# A nanobody against a bacterial NIPSNAP family protein, mutant by mutant

Target, a bacterial NIPSNAP family protein: MIYEQRTYRVGAGKAPEFLKLYEAEGLEIITKYATLIGCWTTESGPLNSVVFLWAYDDFGHRSAQRAKLAADDAWQAFVPKLLPYLVHQESVFLTPAAFSPHA

Starting nanobody: QVQLVESGGGLVQAGGSLRLSCAASGFTGDDYITHWYRQAPGKEREWVAAIFSPKDTTHYADSVKGRFTISRDNAKNTVYLQMNSLKPEDTAVYYCNVEVYGLSFLDENYWGQGTQVTVSA

Predicted complex (target, then binder):
């Protein structure tokens, strides 16, 4: 298993709207192609941030699944609605430690 | 402005070797993944290997582990795929793909035009 942490910094005060939109229109689409481990908002540090943790079997699986997501018509229609909220985003790849519950 | 040019494909006998190159230009960041994919006639495109910039961590599909090696020459902005112990099943068009991560909102994948590898018995 490999893990991708995606952090979105959104406009000030916009995290609830971002999450509501994502849940209503995006979540069912993307979870066809990726496993959601969790989604959080930051309570300290960088303000107005939303953190997603995604899991894939390996990098080949991730590459194939992201290509399918990018080609999904509903996803292509959804993403432009999300873009106005985004100030910055980051992606970090993680390899689990042997003791991790998600290994 | 990202451009990828593959080279090094050709005809080789089973058991032989080839080295593919993917020359990249137009990058402005340090954090990206270079993939090799392959597609045989009538089959779906299949992931082969990946290398992460800048740490050069490598990953391979099970079908090529121990036979193929992916590497990067940072000075030339070129990624290589050394293919050893080639089998007829490795016959395909090989595609270079670059995925830029960290700042992507959408699928920021760049594809080369592909290079043909043919392995004869």
């Amino acid at each position: 298993m490999i893990y991708e942490q995606r952090t979105y910094r959104v406009g000030a005060g916009k995290a609830p709207e971002f999450l509501k939109l994502y849940e209503a229109e995006g979540l069912e689409i993307i979870t066809k192609y990726a496993t959601l481990i969790g989604c959080w908002t930051t309570e300290s540090g960088p303000l107005n941030s939303v953190v997603f943790l995604w899991a894939y079997d390996d990098f080949g699986h991730r590459s194939a699944q992201r290509a399918k997501l990018a080609a999904d018509d509903a996803w292509q229609a959804f993403v432009p609605k999300l873009l106005p909220y985004l100030v910055h985003q980051e992606s970090v790849f993680l390899t689990p430690a042997a003791f991790s519950p998600h290994a | 402005q990202v451009q990828l040019v593959e080279s090094g494909g050709g005809l080789v006998q089973a058991g032989g070797s080839l080295r593919l190159s993917c020359a990249a230009s137009g990058f402005t960041g340090d954090d990206y993944i270079t993939h090799w994919y392959r597609q045989a006639p009538g089959k779906e495109r299949e992931w082969v290997a990946a290398i992460f910039s800048p740490k050069d961590t490598t990953h391979y599909a099970d079908s090529v582990k121990g036979r193929f090696t992916i590497s990067r020459d940072n000075a030339k902005n070129t990624v290589y795929l050394q293919m050893n112990s080639l089998k007829p099943e490795d016959t395909a068009v090989y595609y270079c793909n670059v995925e830029v991560y960290g700042l992507s909102f959408l699928d920021e994948n760049y594809w080369g035009q592909g290079t043909q590898v043919t392995v004869s018995a």

The site combined a helical surface (Phe59, Gly60, Arg62, Ser63, Arg66), a strand running from Val87 to Phe93, and nearby Val79, Leu83 and Leu86. Initially, the binder's Trp47, Phe52 and His59 gathered around target Phe59, its His35 and Tyr37 hydrogen-bonded to Ser63, and CDR3 reached the strand.

All structures and outcomes here were computed, and none was tested experimentally. Numbering is sequential along each chain, without an antibody scheme. Each mutant was built on, and compared with, the best design so far, called the template.

## E99Y

E99Y ranked worse than the starting design. Glu99, in the binder's CDR3, had formed a salt bridge with target Arg62, and the tyrosine mutant could not be placed reliably on the target. The acid probably mattered as a partner for that positive charge.

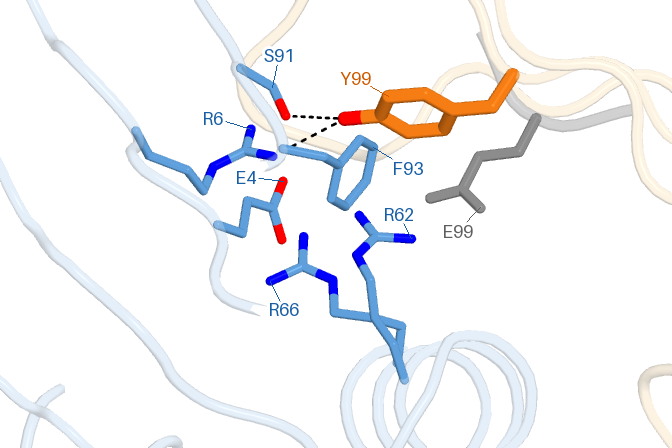
E99Y near target Arg62 and Arg66, with the old side chain gray, the new one orange and target residues blue. In every panel, a dashed line is a polar contact in that particular model; a bond that most other predictions lack is treated as absent in the text.

## H59L + E99Y + L106A

This triple mutant scored below the template, with no dependable binding mode. Besides removing the acid, it replaced CDR2 His59, which lay against target Phe59, and CDR3 Leu106, which had no consistent contact. E99Y had been detrimental alone, so the other two mutations could not be judged.

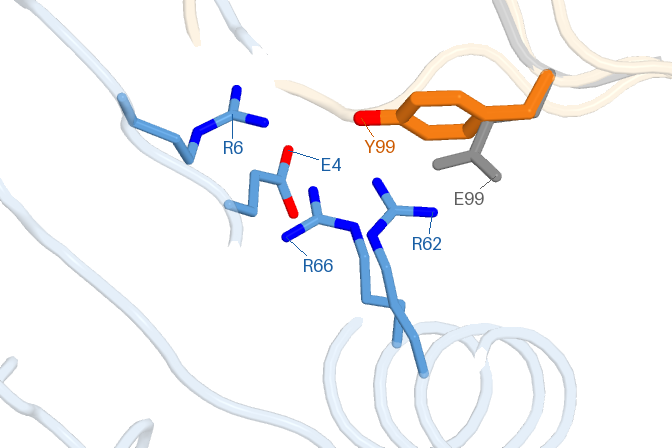
E99Y near target Arg62 and Arg66, with the mutant laid onto the earlier pose.

## L103F

L103F was predicted to be harmless. The CDR3 leucine had only grazed target His88 and Gln89, and phenylalanine found no lasting partner, so the ring apparently had nothing to fill.

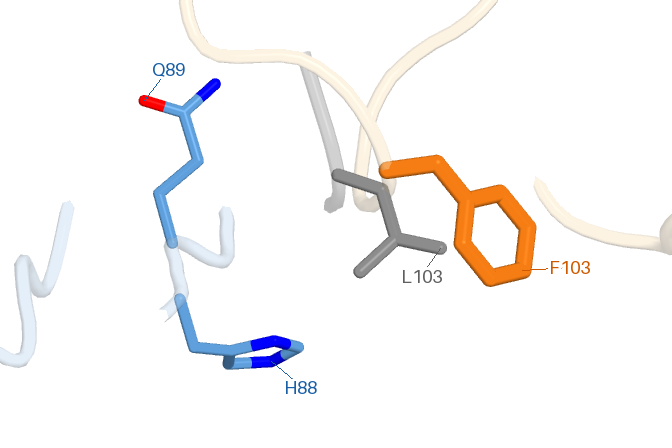
L103F beside target His88 and Gln89.

## S104W

S104W ranked level with the template. Binder Ser104 had made a backbone hydrogen bond to target Gln89, whereas tryptophan merely brushed that residue. Neither the bond nor the added bulk seemed decisive.

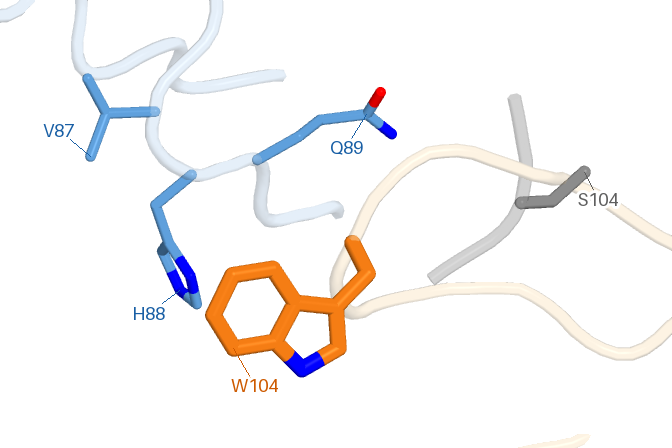
S104W near target Val87, His88 and Gln89, with the old binder laid onto the new pose.

## E99R + F105M + L106F

These three CDR3 mutations were predicted to be harmful together, and the pose became uncertain. Arginine put a positive charge where the binder had paired with target Arg62, while methionine replaced a ring resting on target Leu83 and Leu86. Charge repulsion was a plausible cause, though it was not isolated.

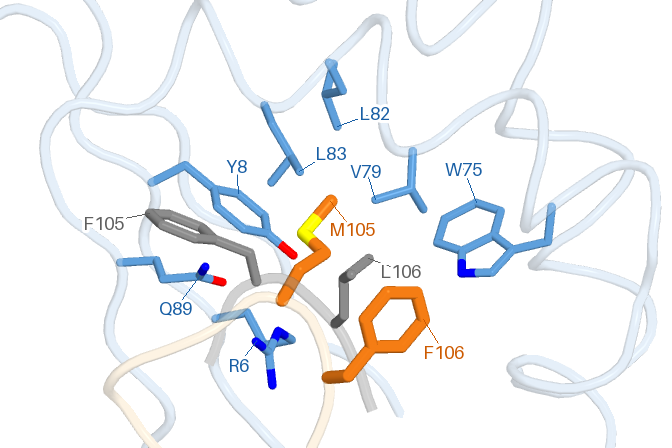
F105M and L106F near target Val79, Leu83 and Gln89.

## Y101L

Y101L scored above the starting design and became the template. Both tyrosine and leucine packed against target Phe93, so the contacts did not explain the gain. A smaller, wholly nonpolar side chain may have let CDR3 settle more comfortably.

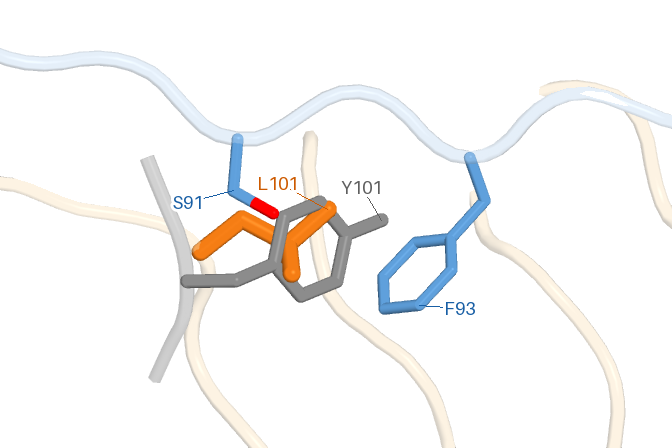
Y101L beside target Ser91 and Phe93.

## L103S

L103S left the ranking essentially unchanged. In the new template, binder Leu103 lay against target His88 and Gln89 and made a backbone hydrogen bond to Gln89. Serine only skimmed them and Glu90, suggesting that the leucine's packing was dispensable.

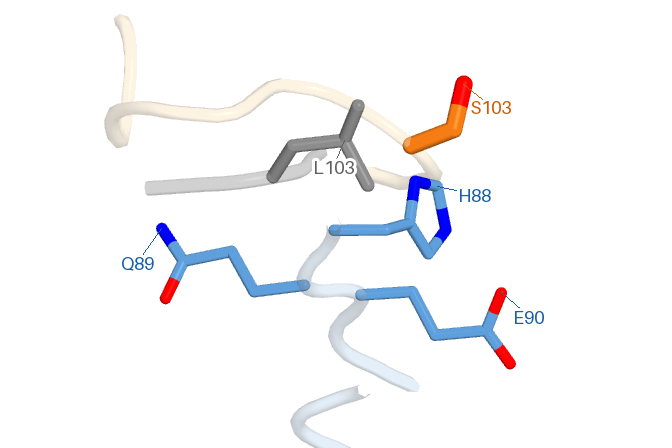
L103S near target His88, Gln89 and Glu90, with the old binder laid onto the new pose.

## D107R

D107R ranked worse, and no convincing complex emerged. CDR3 Asp107 had formed a salt bridge with target Arg66. Reversing the charge presumably turned attraction into repulsion, pointing to a second place where the binder needed an acid.

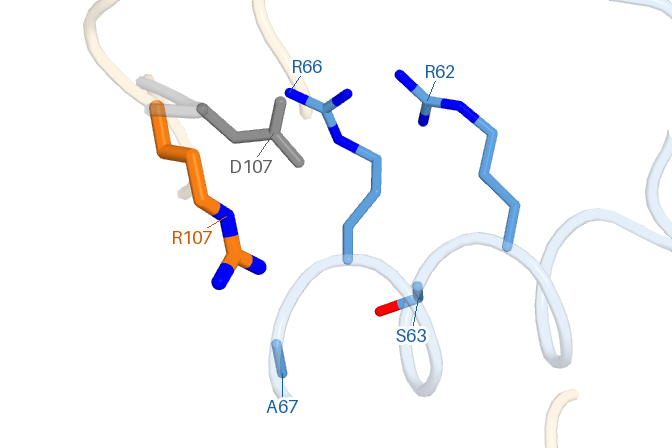
D107R near target Arg62, Ser63 and Arg66.

## L103V

Valine at binder position 103 scored about as well as leucine. It gave up the contacts with target His88 and Gln89, but binder Phe105 gained a backbone hydrogen bond to Gln89 and Leu106 reached target Val79. The loop seemed able to trade one set of contacts for another.

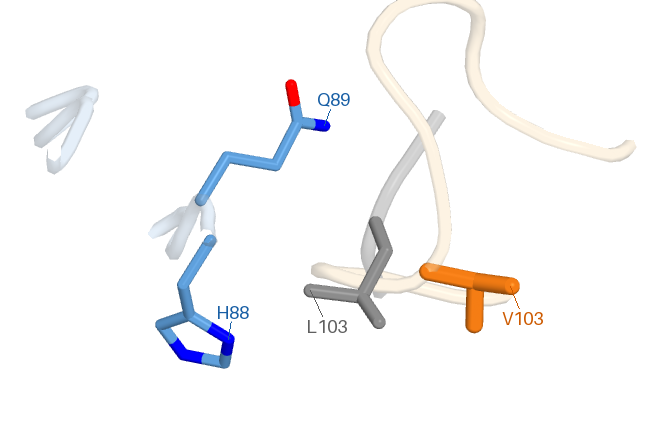
L103V beside target His88 and Gln89.

## L106F

L106F made no appreciable difference. Binder Leu106 had rested on target Ala70; phenylalanine leaned on Val79 instead, while binder Leu103 lost its packing on His88. Either hydrophobic side chain appeared acceptable.

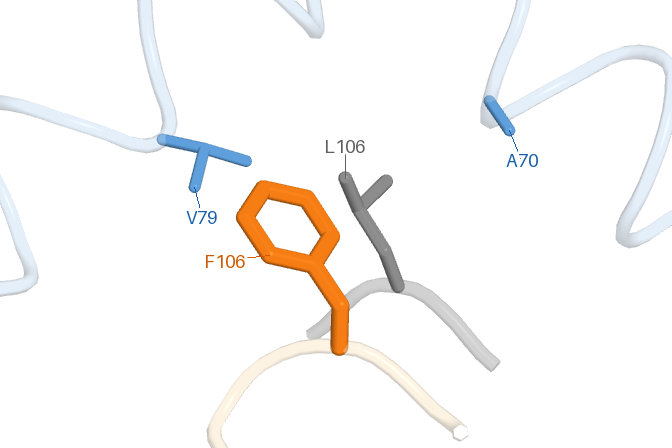
L106F with target Ala70 and Val79.

## P54I

P54I ranked far better and was carried forward. Neither proline nor isoleucine at this CDR2 position touched the target consistently, and the differences appeared in CDR3. Binder Leu101 now packed on target Ser91 and formed a main-chain hydrogen bond with it, as neighboring strands do in a sheet.

Meanwhile, the binder lost the Ser104 backbone bond to Gln89 and the Phe105 packing on Leu86, and its Glu99 came close to the like-charged target Glu4. Removing proline's backbone restraint may have let the loops seat differently, but the contacts did not establish how.

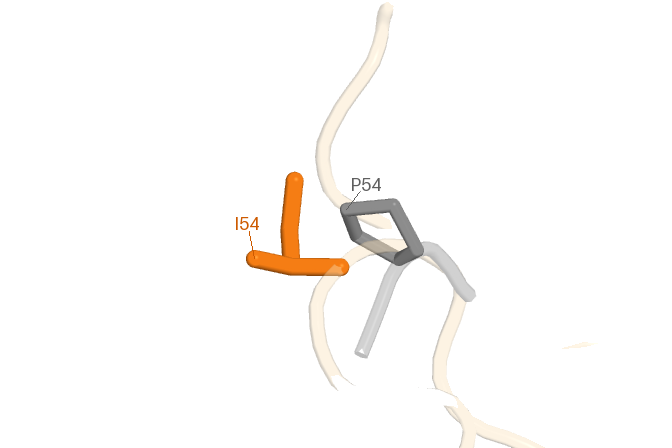
P54I, with no target residue close enough to be drawn.

## G102S + L103S + S104P

This CDR3 combination was predicted to be helpful and became the template. Where Gly102 had scarcely met the target, Ser102 hydrogen-bonded to His88. Ser103 exchanged leucine's packing on His88 and Glu90 for a backbone bond to His88 and a main-chain pairing with Gln89. Ser104 had previously held Gln89, whereas Pro104 only brushed Val87 and His88.

Elsewhere, binder His35 and Ala50 closed onto target Phe59, and Leu106 onto Val79. Proline may have stiffened the loop in a shape suited to the strand, but no single mutation could be credited.

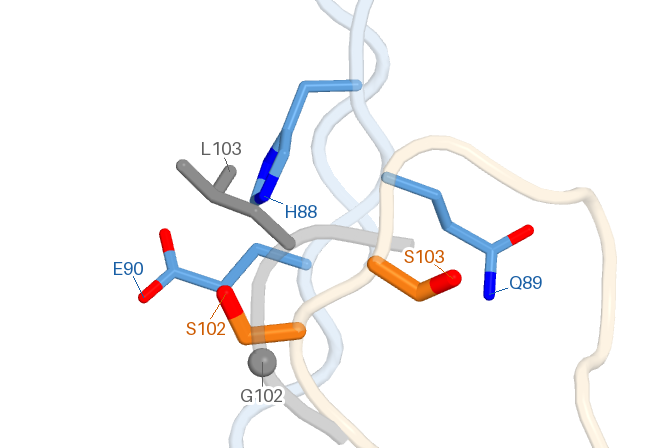
G102S and L103S along target His88, Gln89 and Glu90, with the old binder laid onto the new pose.

## S103G

S103G ranked alongside the template. Glycine kept the main-chain pairing with target Gln89, although the bond to His88 disappeared and binder Leu106 came off target Leu83. Position 103 seemed to contribute mainly through its backbone.

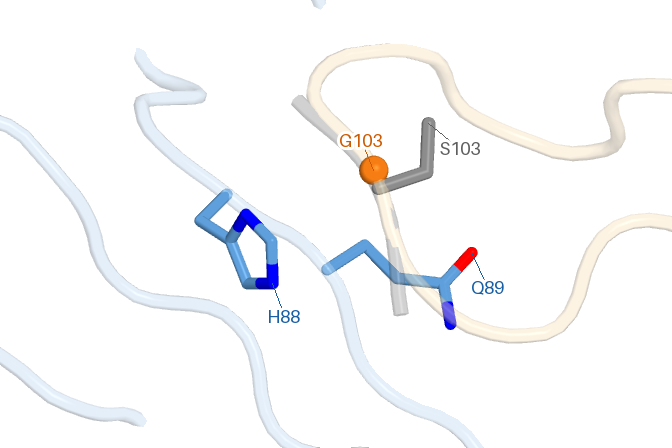
S103G beside target His88 and Gln89.

## F105P

F105P scored below the template. Binder Phe105 by now hardly touched target Gln89, whereas proline packed on Leu86 and Val87, and both it and Leu106 made backbone bonds to Gln89. However, binder Leu106 left target Val79 and Leu86, and Asp107 lost its backbone bond to Gln89. A second consecutive proline probably bent the loop away from more useful contacts.

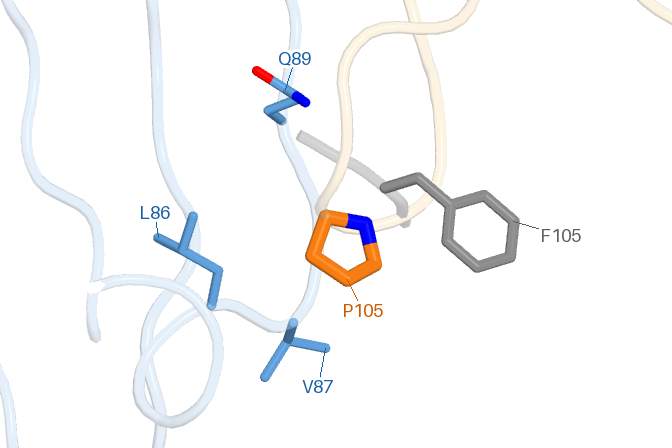
F105P near target Leu86, Val87 and Gln89.

## L101V + S102N + P104L

This mutant ranked far worse, although its contacts changed little. Binder Val101 kept the main-chain bond to target Ser91 but packed there instead of on Phe93. Asn102 still bonded to His88, and Leu104 was as peripheral as proline had been. Valine's shorter reach or the loss of proline's rigidity could have been responsible; the two were not tested separately.

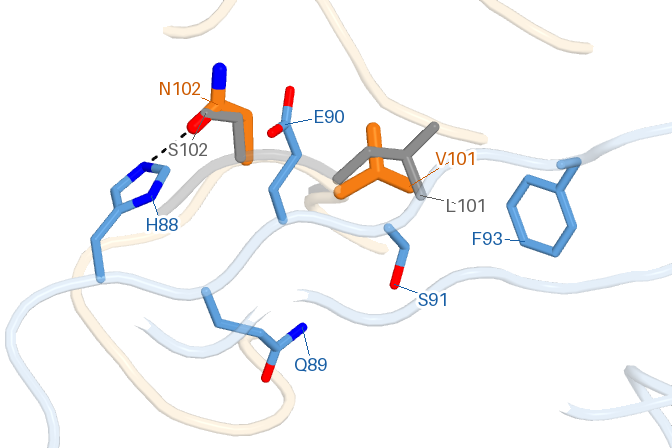
L101V and S102N along target His88, Ser91 and Phe93.

## S102M + S103K + L106T

Together these mutations were predicted to be harmful. Binder Met102 packed on target Glu90 in place of serine's bond to His88, and Lys103 kept only the pairing with Gln89. Thr106 just skimmed Leu83 and Gln89, where leucine had covered Val79, Leu83 and Leu86.

Binder Tyr37 gained packing and a hydrogen bond with target Ser63, but Ala50 left Phe59 and Asp107 lost its backbone bond to Gln89. A small polar residue was probably a poor match for the hydrophobic patch, though the blame could not be divided.

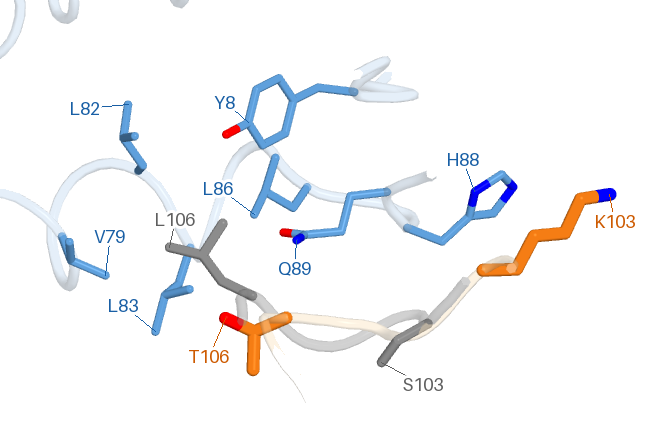
S103K and L106T near target Val79, Leu83, Leu86, His88 and Gln89.

## S103Y

S103Y scored below the template. Tyrosine retained both of serine's backbone bonds, packed on target Gln89 and added hydrogen bonds to Arg6 and Gln89. Yet binder Asp107 again lost its backbone bond to Gln89. Phenylalanine had been tolerated in the starting loop, so the cost may have come from tyrosine competing for Gln89 in this remodeled one, rather than from bulk alone.

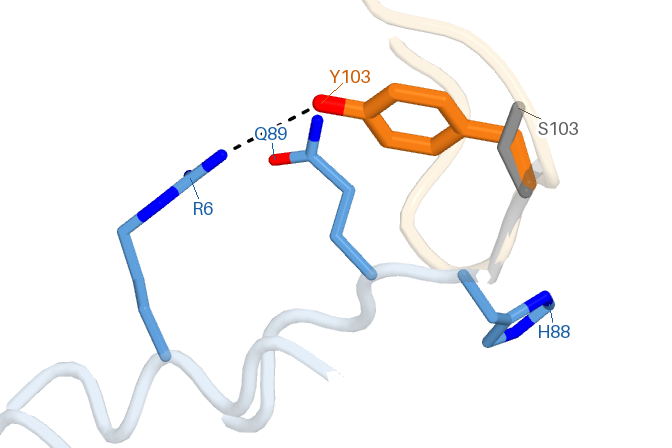
S103Y with target Arg6, His88 and Gln89.

## The final design

The best design carried P54I + Y101L + G102S + L103S + S104P. It ranked far better than the start, and its interface was predicted with confidence.

Final nanobody: QVQLVESGGGLVQAGGSLRLSCAASGFTGDDYITHWYRQAPGKEREWVAAIFSIKDTTHYADSVKGRFTISRDNAKNTVYLQMNSLKPEDTAVYYCNVEVLSSPFLDENYWGQGTQVTVSA

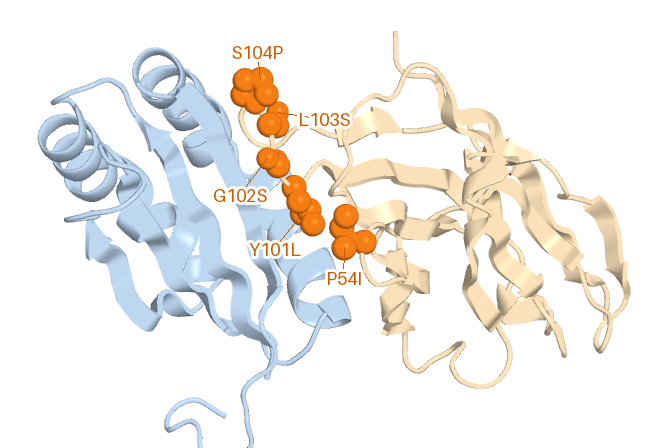
The final complex, with the target pale blue, the binder pale orange and the side chains that differ from the start as orange spheres.

## What this target wants

The predictions favored acids at binder position 99, facing target Arg62, and at 107, facing Arg6 and Arg66. They also favored a CDR3 that followed the target strand, pairing its main chain with Ser91 at position 101 and Gln89 at 103. Leucine at 101 reached Phe93, and the preferred loop continued Ser102, Ser103 and Pro104, with both serines bonding to His88.

Hydrophobic packing completed the modeled interface. Binder Leu106 covered target Val79, Leu83 and Leu86, while Ile33, His35, Trp47, Ala50, Phe52 and His59 surrounded target Phe59, a cluster that went largely untested. Away from the contact surface, isoleucine was strongly preferred to proline at binder position 54.

The predictions argued against replacing either acid, adding proline at 105 or putting tyrosine at 103 in the final loop, and less directly against shortening the hydrophobic side chains at 101 and 106. Extra contacts at a mutated residue were not favored when they came at the expense of those made by Leu106 and Asp107.